Designing a minibinder for a phage gp6-like head-tail connector protein

The binder covers a largely helical surface of the phage gp6-like head-tail connector protein, where nonpolar and aromatic side chains lie beside a loop with exposed backbone groups.

Target sequence: MAVTRDEAKLYLRIDNDVEDALIDNLIQSSTTTVENVLRHPLSDYTTLPEDIKTAILYGVAYLYENRDTADFDAMIKLMRAMLFSYRDEVF

Starting minibinder, 67 residues: MSEEEREVYEELKEFFEEHEEILREYLGIDVEEILDLMAEEGVSPSEAAFYMVRLTREAKRLAAASQ

Predicted complex (target, then binder):
């Protein structure tokens, strides 16, 4: 996992274990979304850039706060902007 | 600045417009002004996006603390 549960809990300011399973699911969803934006798996990086970890954490926080009202298109658009400099160059 | 970068900056202005009130009230920041300044200073759209996310999160924290 590019982002650990402990890192996500610290970012969300959560100090208990009540929602651990939810947080794991959000990490997976946000990580998959970031990989789709980048158009390659994160395993391609030898050392994961901090900006990519921050984009994942943004997605976790957004989904955690807006589970019933999430606008995935808006989230993805912001992730595209955040990761603009990390777009993979073909050839 | 490239045309592609200019387009991303315009998208950022649109995206963060919904947070303009808390940014202005709690941090004294106008969304269009700060993004125009960053573009003028040569900040990349990626850096600008990360900065705006951080500022919005801080403004939300301050708003919650004042309740």
């Amino acid at each position: 996992m590019a982002v650990t549960r402990d890192e996500a809990k610290l970012y969300l300011r959560i100090d208990n274990d009540v929602e651990d399973a939810l947080i794991d699911n959000l990490i997976q969803s946000s990580t998959t979304t970031v990989e789709n934006v980048l158009r390659h798996p994160l395993s391609d990086y030898t050392t994961l850039p901090e900006d990519i970890k921050t984009a994942i954490l943004y997605g976790v926080a957004y989904l955690y706060e807006n589970r019933d009202t999430a606008d995935f298109d808006a989230m993805i658009k912001l992730m595209r902007a955040m990761l603009f400099s990390y777009r993979d160059e073909v050839f | 600045m490239s045309e592609e970068e200019r387009e991303v900056y315009e998208e950022l202005k649109e995206f963060f417009e919904e947070h303009e009130e808390i940014l202005r009230e709690y941090l004294g920041i106008d969304v269009e002004e700060i993004l125009d300044l960053m573009a003028e200073e040569g900040v990349s759209p990626s850096e600008a996006a990360f900065y705006m996310v951080r500022l919005t999160r801080e403004a939300k924290r301050l708003a919650a603390a004042s309740q």

At the outset, the binder's first helix lies against target Ala74, Leu78, Ala81 and Phe84, while its third helix reaches from target Ser85 across Met82 to Tyr11. Every structure here is predicted, and every effect is computed from the modelled interface rather than measured. Each mutant carries replacements in the binder and is compared with the reference, the best design so far.

1. Q: What do p.His19Tyr and p.Ser46Thr do to the starting design? A: They bring a large predicted gain, and this mutant becomes the reference. In the third helix, Thr46 keeps serine's hydrogen bonds to target Met82, Phe84 and Ser85, loses the one to Ala81, and adds packing against Met82 and Ser85, plausibly through its extra methyl group. Position 19, in the first helix, has no lasting target contact before or after. This pair alone cannot apportion the credit.

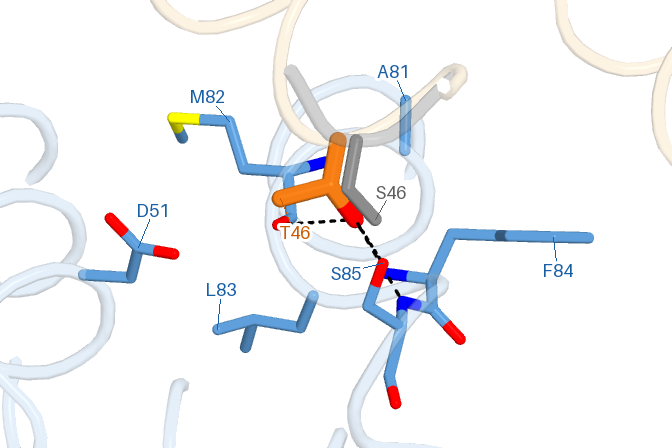
Binder p.Ser46Thr, with the old side chain gray and the new one orange, among target residues in blue, including Ala81, Met82, Phe84 and Ser85. Each close-up shows one of several predicted models, with close polar atoms joined by dashes; the description keeps to bonds found in a majority of the models.

2. Q: How does p.Ala49Met fare in the third helix? A: It is predicted to be severely damaging and is dropped. Ala49 nestles against target Ala81 and Met82, whereas the mutant cannot be placed reliably on the target. Methionine probably needs more room than this close approach allows.

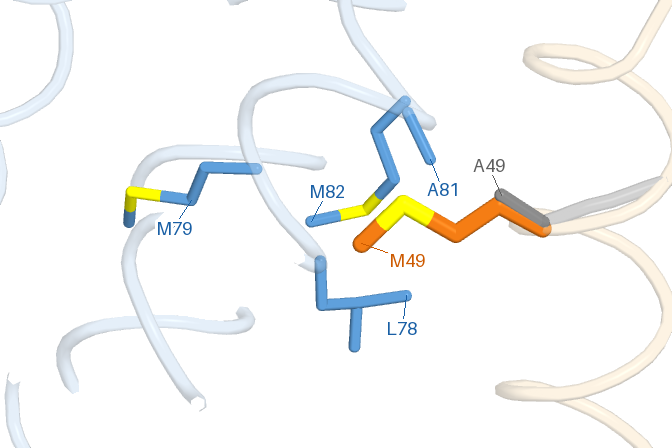
Binder p.Ala49Met, overlaid on the earlier pose, with target Leu78, Ala81 and Met82.

3. Q: What follows from combining p.Glu4Tyr, p.Pro45Phe and p.Arg57Ile? A: A large predicted loss follows, so the reference stands. Binder Glu4 and Pro45 normally rest against target Phe84, with Glu4 also pairing with target Arg87, while binder Arg57 hydrogen-bonds to the backbone of target Tyr11. The replacements remove both charges and enlarge position 45, but the mutant's placement is uncertain and no single cause emerges.

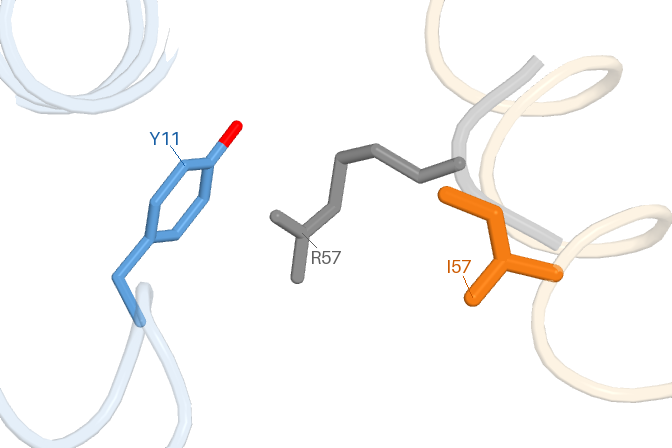
Binder p.Arg57Ile, overlaid on the earlier pose, beside target Tyr11.

4. Q: What is the effect of p.Thr46Ile? A: The predicted loss is large, and threonine stays. No dependable arrangement of the complex is found. Isoleucine is branched like threonine but bulkier and without a hydroxyl, suggesting that packing cannot substitute for hydrogen bonds to the target backbone at Met82, Phe84 and Ser85.

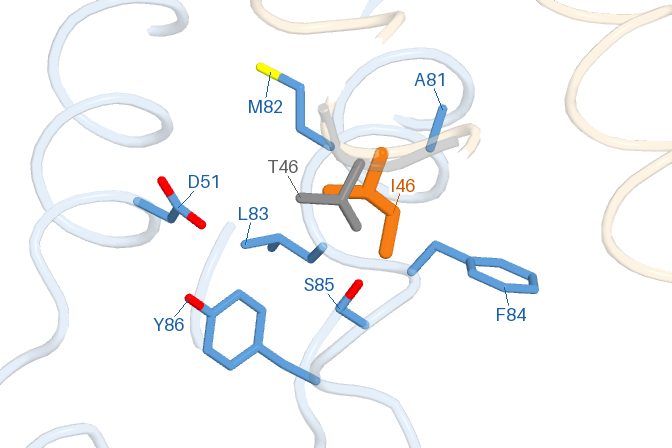
Binder p.Thr46Ile, overlaid on the earlier pose, near target Met82, Phe84 and Ser85.

5. Q: How do p.Tyr19Gln, p.Thr46Ser and p.Ala49Phe perform together? A: The set is predicted to be highly damaging and is discarded. The model cannot settle where the binder sits. Since serine supports an interface in the starting design, a likelier suspect is Phe49 crowding target Ala81 and Met82, though its effect is not isolated.

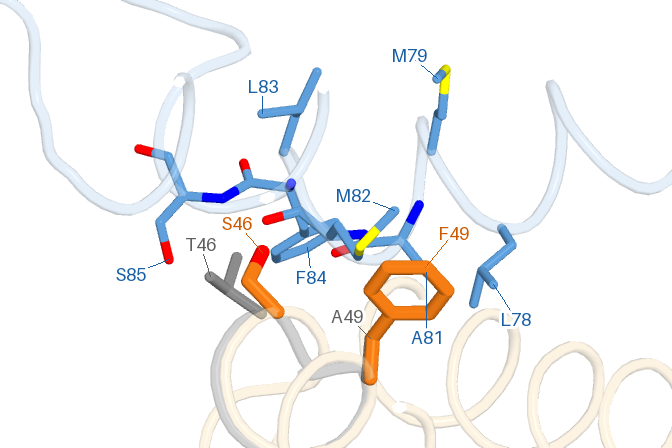
Binder p.Thr46Ser and p.Ala49Phe, overlaid on the earlier pose, with target Ala81, Met82 and Ser85.

6. Q: What happens with p.Glu11Trp and p.Ser44Gln? A: They produce a large predicted loss, and neither is kept. Glu11, in the first helix, only grazes target Lys77, and the binder's loop residue Ser44 only grazes target Ser85. Such marginal contacts do not explain why the mutant lacks a reliable placement.

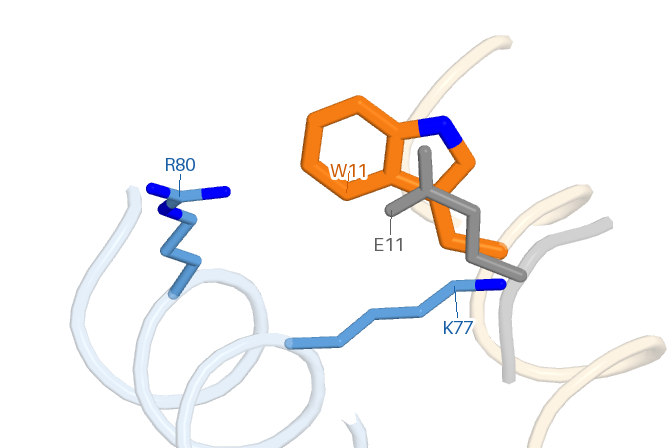
Binder p.Glu11Trp beside target Lys77 and Arg80.

7. Q: What does p.Glu11Asp do? A: It is predicted to be advantageous and joins the reference. The shorter acid, like glutamate, scarcely reaches target Lys77. Elsewhere, binder Thr46 gains a hydrogen bond between its backbone and that of target Ala81, and binder Val53 regains contact with target Met82. The benefit may therefore come from a subtle change in seating.

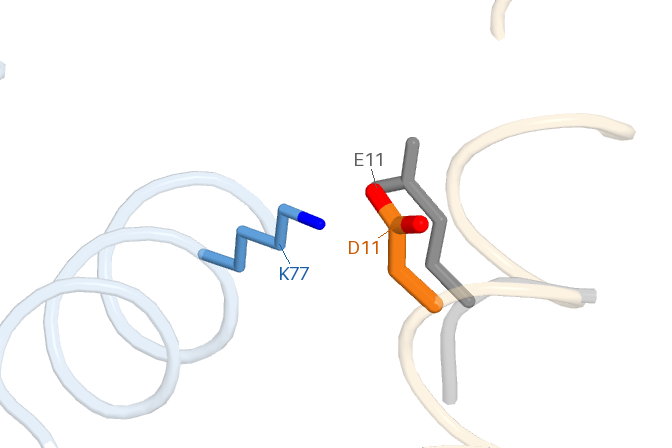
Binder p.Glu11Asp beside target Lys77.

8. Q: How does a mutant with p.Leu12Ile, p.Phe16Gln and p.Val53Ile compare? A: It shows a large predicted loss and is set aside. Ile12 still meets target Ala81, but Gln16 gives up phenylalanine's contact with target Leu78. Ile53 keeps target Tyr58 and trades Met82 for Leu78. The binder also loses its Thr46 backbone bond to target Ala81 and its Phe50 contact with target Ala55. Reduced nonpolar cover at 16 and added bulk at 53 could both contribute.

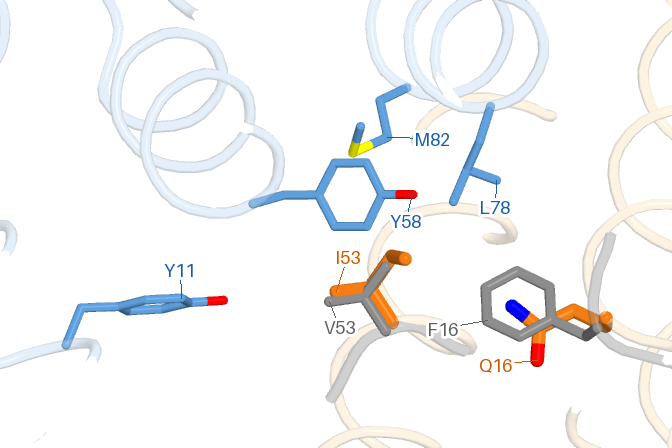
Binder p.Val53Ile and p.Phe16Gln with target Tyr11, Tyr58, Leu78 and Met82.

9. Q: What comes of p.Phe50Tyr in the third helix? A: It is predicted to be damaging, so phenylalanine remains. Phe50 lies against target Asp51, Thr54, Ala55 and Met82. Tyrosine adds a hydrogen bond to the Asp51 backbone but loses Ala55, and binder Thr46 loses its bond to target Ala81. Accommodating the hydroxyl apparently costs more than the new bond returns.

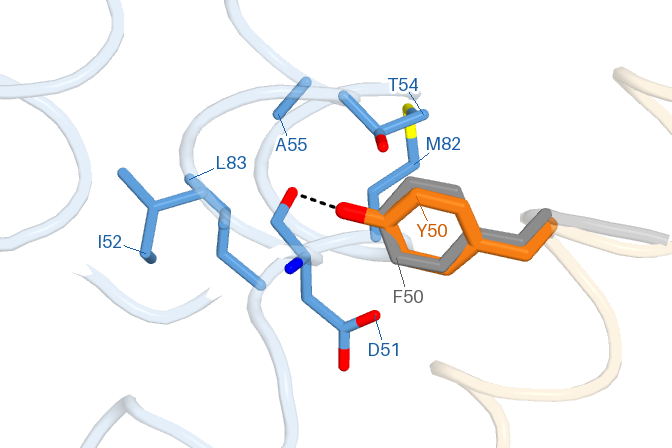
Binder p.Phe50Tyr among target Asp51, Thr54, Ala55 and Met82.

10. Q: What results from pairing p.Phe16Tyr with p.Thr46Tyr? A: The result is a large predicted loss, leaving the reference unchanged. Phe16 ordinarily covers target Leu78, and Thr46 tucks against the target backbone from Ala81 to Ser85. The mutant yields no trustworthy complex. A hydroxyl on a long aromatic side chain probably cannot stand in for threonine's, although Tyr16 may also matter.

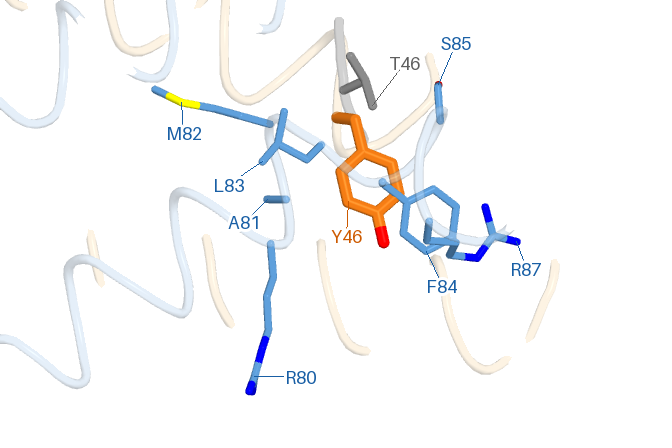
Binder p.Thr46Tyr, overlaid on the earlier pose, near target Ala81, Met82, Phe84 and Ser85.

11. Q: How does p.Tyr19Phe affect the design? A: It gives a predicted loss and is not adopted. Tyr19 brushes target Tyr62 in the reference, while Phe19 has no persistent target contact. Binder Asp11 gains packing against target Lys77, but binder Val53 loses target Met82. The hydroxyl seems useful, though the contacts do not show why.

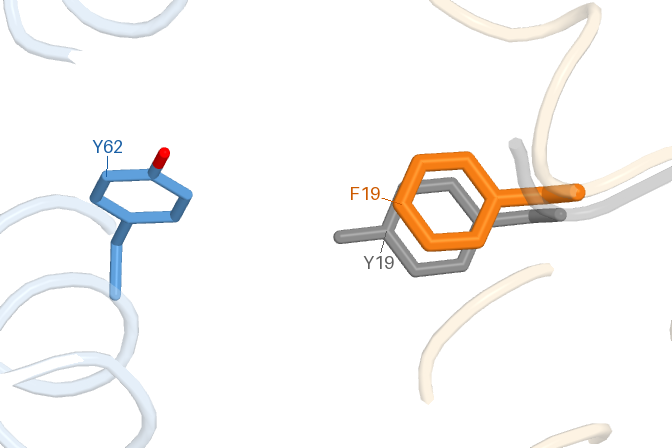
Binder p.Tyr19Phe beside target Tyr62.

12. Q: What is the outcome of p.Ala49Val? A: Valine is predicted to be strongly damaging, and alanine is retained. Just two extra carbons facing target Ala81 and Met82 leave the binder without a convincing placement. As with methionine, the likely problem is space.

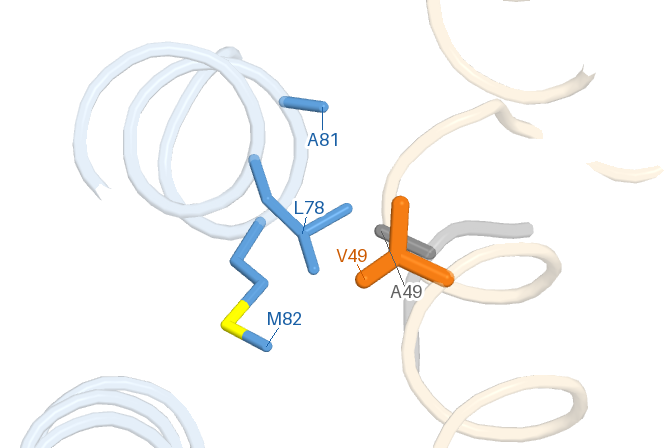
Binder p.Ala49Val with target Leu78, Ala81 and Met82.

13. Q: What do p.Glu5Met, p.Phe15Val and p.Phe50Tyr do in combination? A: They are predicted to be tolerated, with essentially no change, and the reference is kept. Met5 preserves the contact with target Phe84, while Val15 holds target Leu78 and exchanges Ala74 for Lys77. Tyr50 again bonds to target Asp51 and loses Ala55. Binder Glu14 gains a salt bridge to target Lys77, and binder Val53 reaches target Leu78. Because Tyr50 alone is a predicted loss, its companions may compensate.

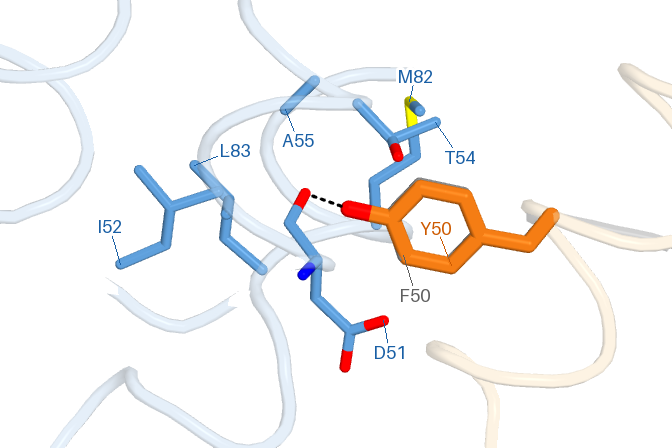
Binder p.Phe50Tyr near target Asp51, Thr54, Ala55 and Met82.

14. Q: How does p.Thr46Ser fare by itself? A: The reversion is a predicted loss, so Thr46 stays. Serine still hydrogen-bonds to the target backbone and Ser85, but no longer packs against Met82 and Ser85, and binder Phe50 loses target Ala55. This isolated comparison supports a role for threonine's methyl group.

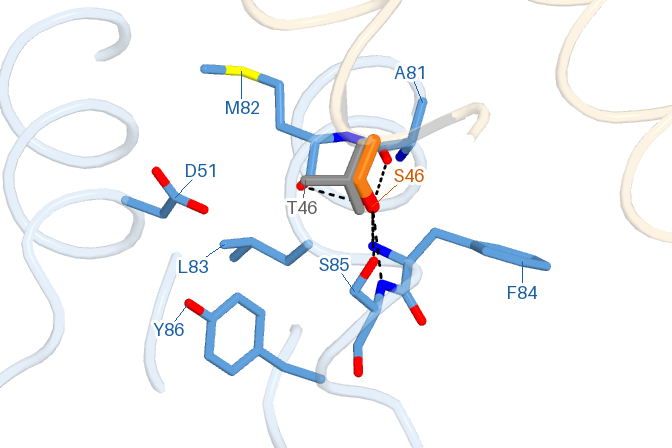
Binder p.Thr46Ser with target Ala81, Met82, Phe84 and Ser85.

15. Q: What happens when p.Glu4Ala accompanies p.Ala49Val? A: A large predicted loss rules out the pair. Alanine cannot form Glu4's salt bridge with target Arg87, and Val49 presumably crowds target Ala81 and Met82. The binder's position is again unresolved. Valine alone does that too, so little is learned about position 4.

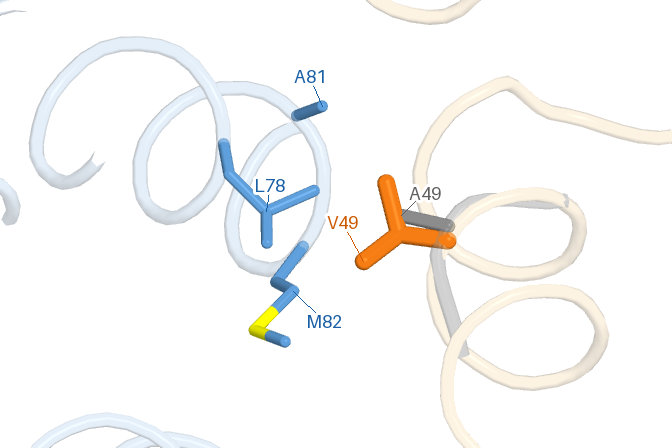
Binder p.Ala49Val, overlaid on the earlier pose, beside target Leu78, Ala81 and Met82.

16. Q: What is the joint effect of p.Glu20Gln, p.Val53Ala and p.Lys60Gln? A: They yield a predicted gain, and all enter the reference. Ala53 keeps target Tyr58 but releases Met82, Gln60 gives up a salt bridge to target Glu65, and position 20 has no lasting target contact either way. Binder Phe15 and Arg57 now meet target Tyr58, and binder Asp11 rests against target Lys77. A smaller residue at 53 may let its neighbours approach, but no replacement is tested separately.

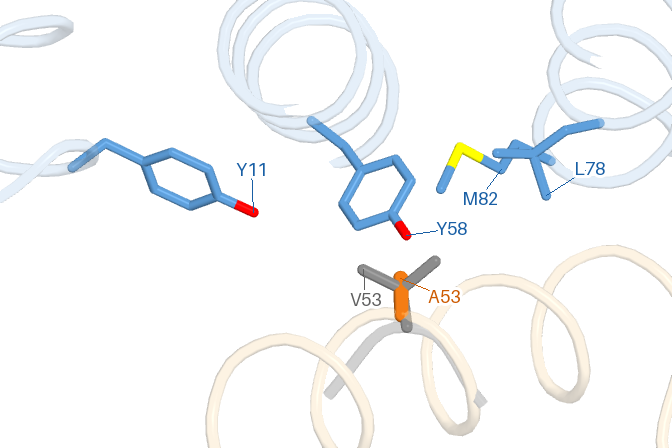
Binder p.Val53Ala with target Tyr11, Tyr58, Leu78 and Met82.

Mutant 16 is the best design overall, with a confidently modelled interface and a large predicted gain over the start. It carries p.Glu11Asp, p.His19Tyr, p.Glu20Gln, p.Ser46Thr, p.Val53Ala and p.Lys60Gln.

Final sequence: MSEEEREVYEDLKEFFEEYQEILREYLGIDVEEILDLMAEEGVSPTEAAFYMARLTREAQRLAAASQ

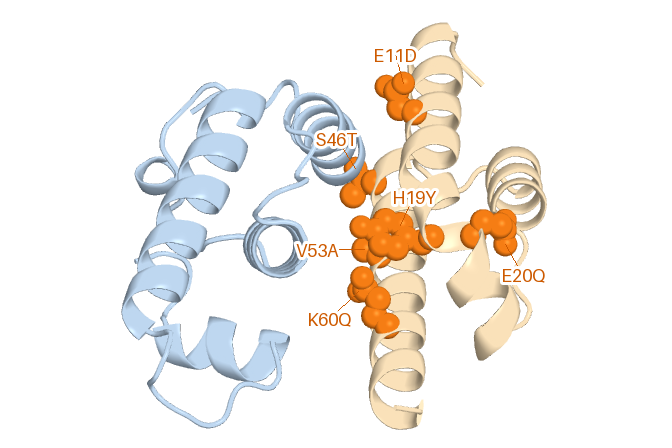
The whole final complex, with the target pale blue, the binder pale orange and side chains that differ from the start as orange spheres.

Against this target, the predictions favor a closely seated third helix. Binder position 46 calls for a small hydroxyl-bearing residue, preferably threonine, to bond with the target backbone around Met82 to Ser85. Alanine suits position 49, opposite target Ala81 and Met82, and phenylalanine is preferred to tyrosine at 50. A small residue at 53, facing target Tyr58, looks suitable, though that evidence comes only from combined replacements.

On the first helix, the predictions prefer aspartate at 11 and tyrosine at 19. The best design also covers target Leu78, Ala81 and Phe84 with nonpolar binder residues Val8, Leu12, Phe15 and Phe16, and links binder Glu4 to target Arg87 and binder Arg57 to target Tyr11, although none of these is tested alone. The clearest things to avoid are side chains larger than alanine at 49 and bulky or purely nonpolar ones at 46.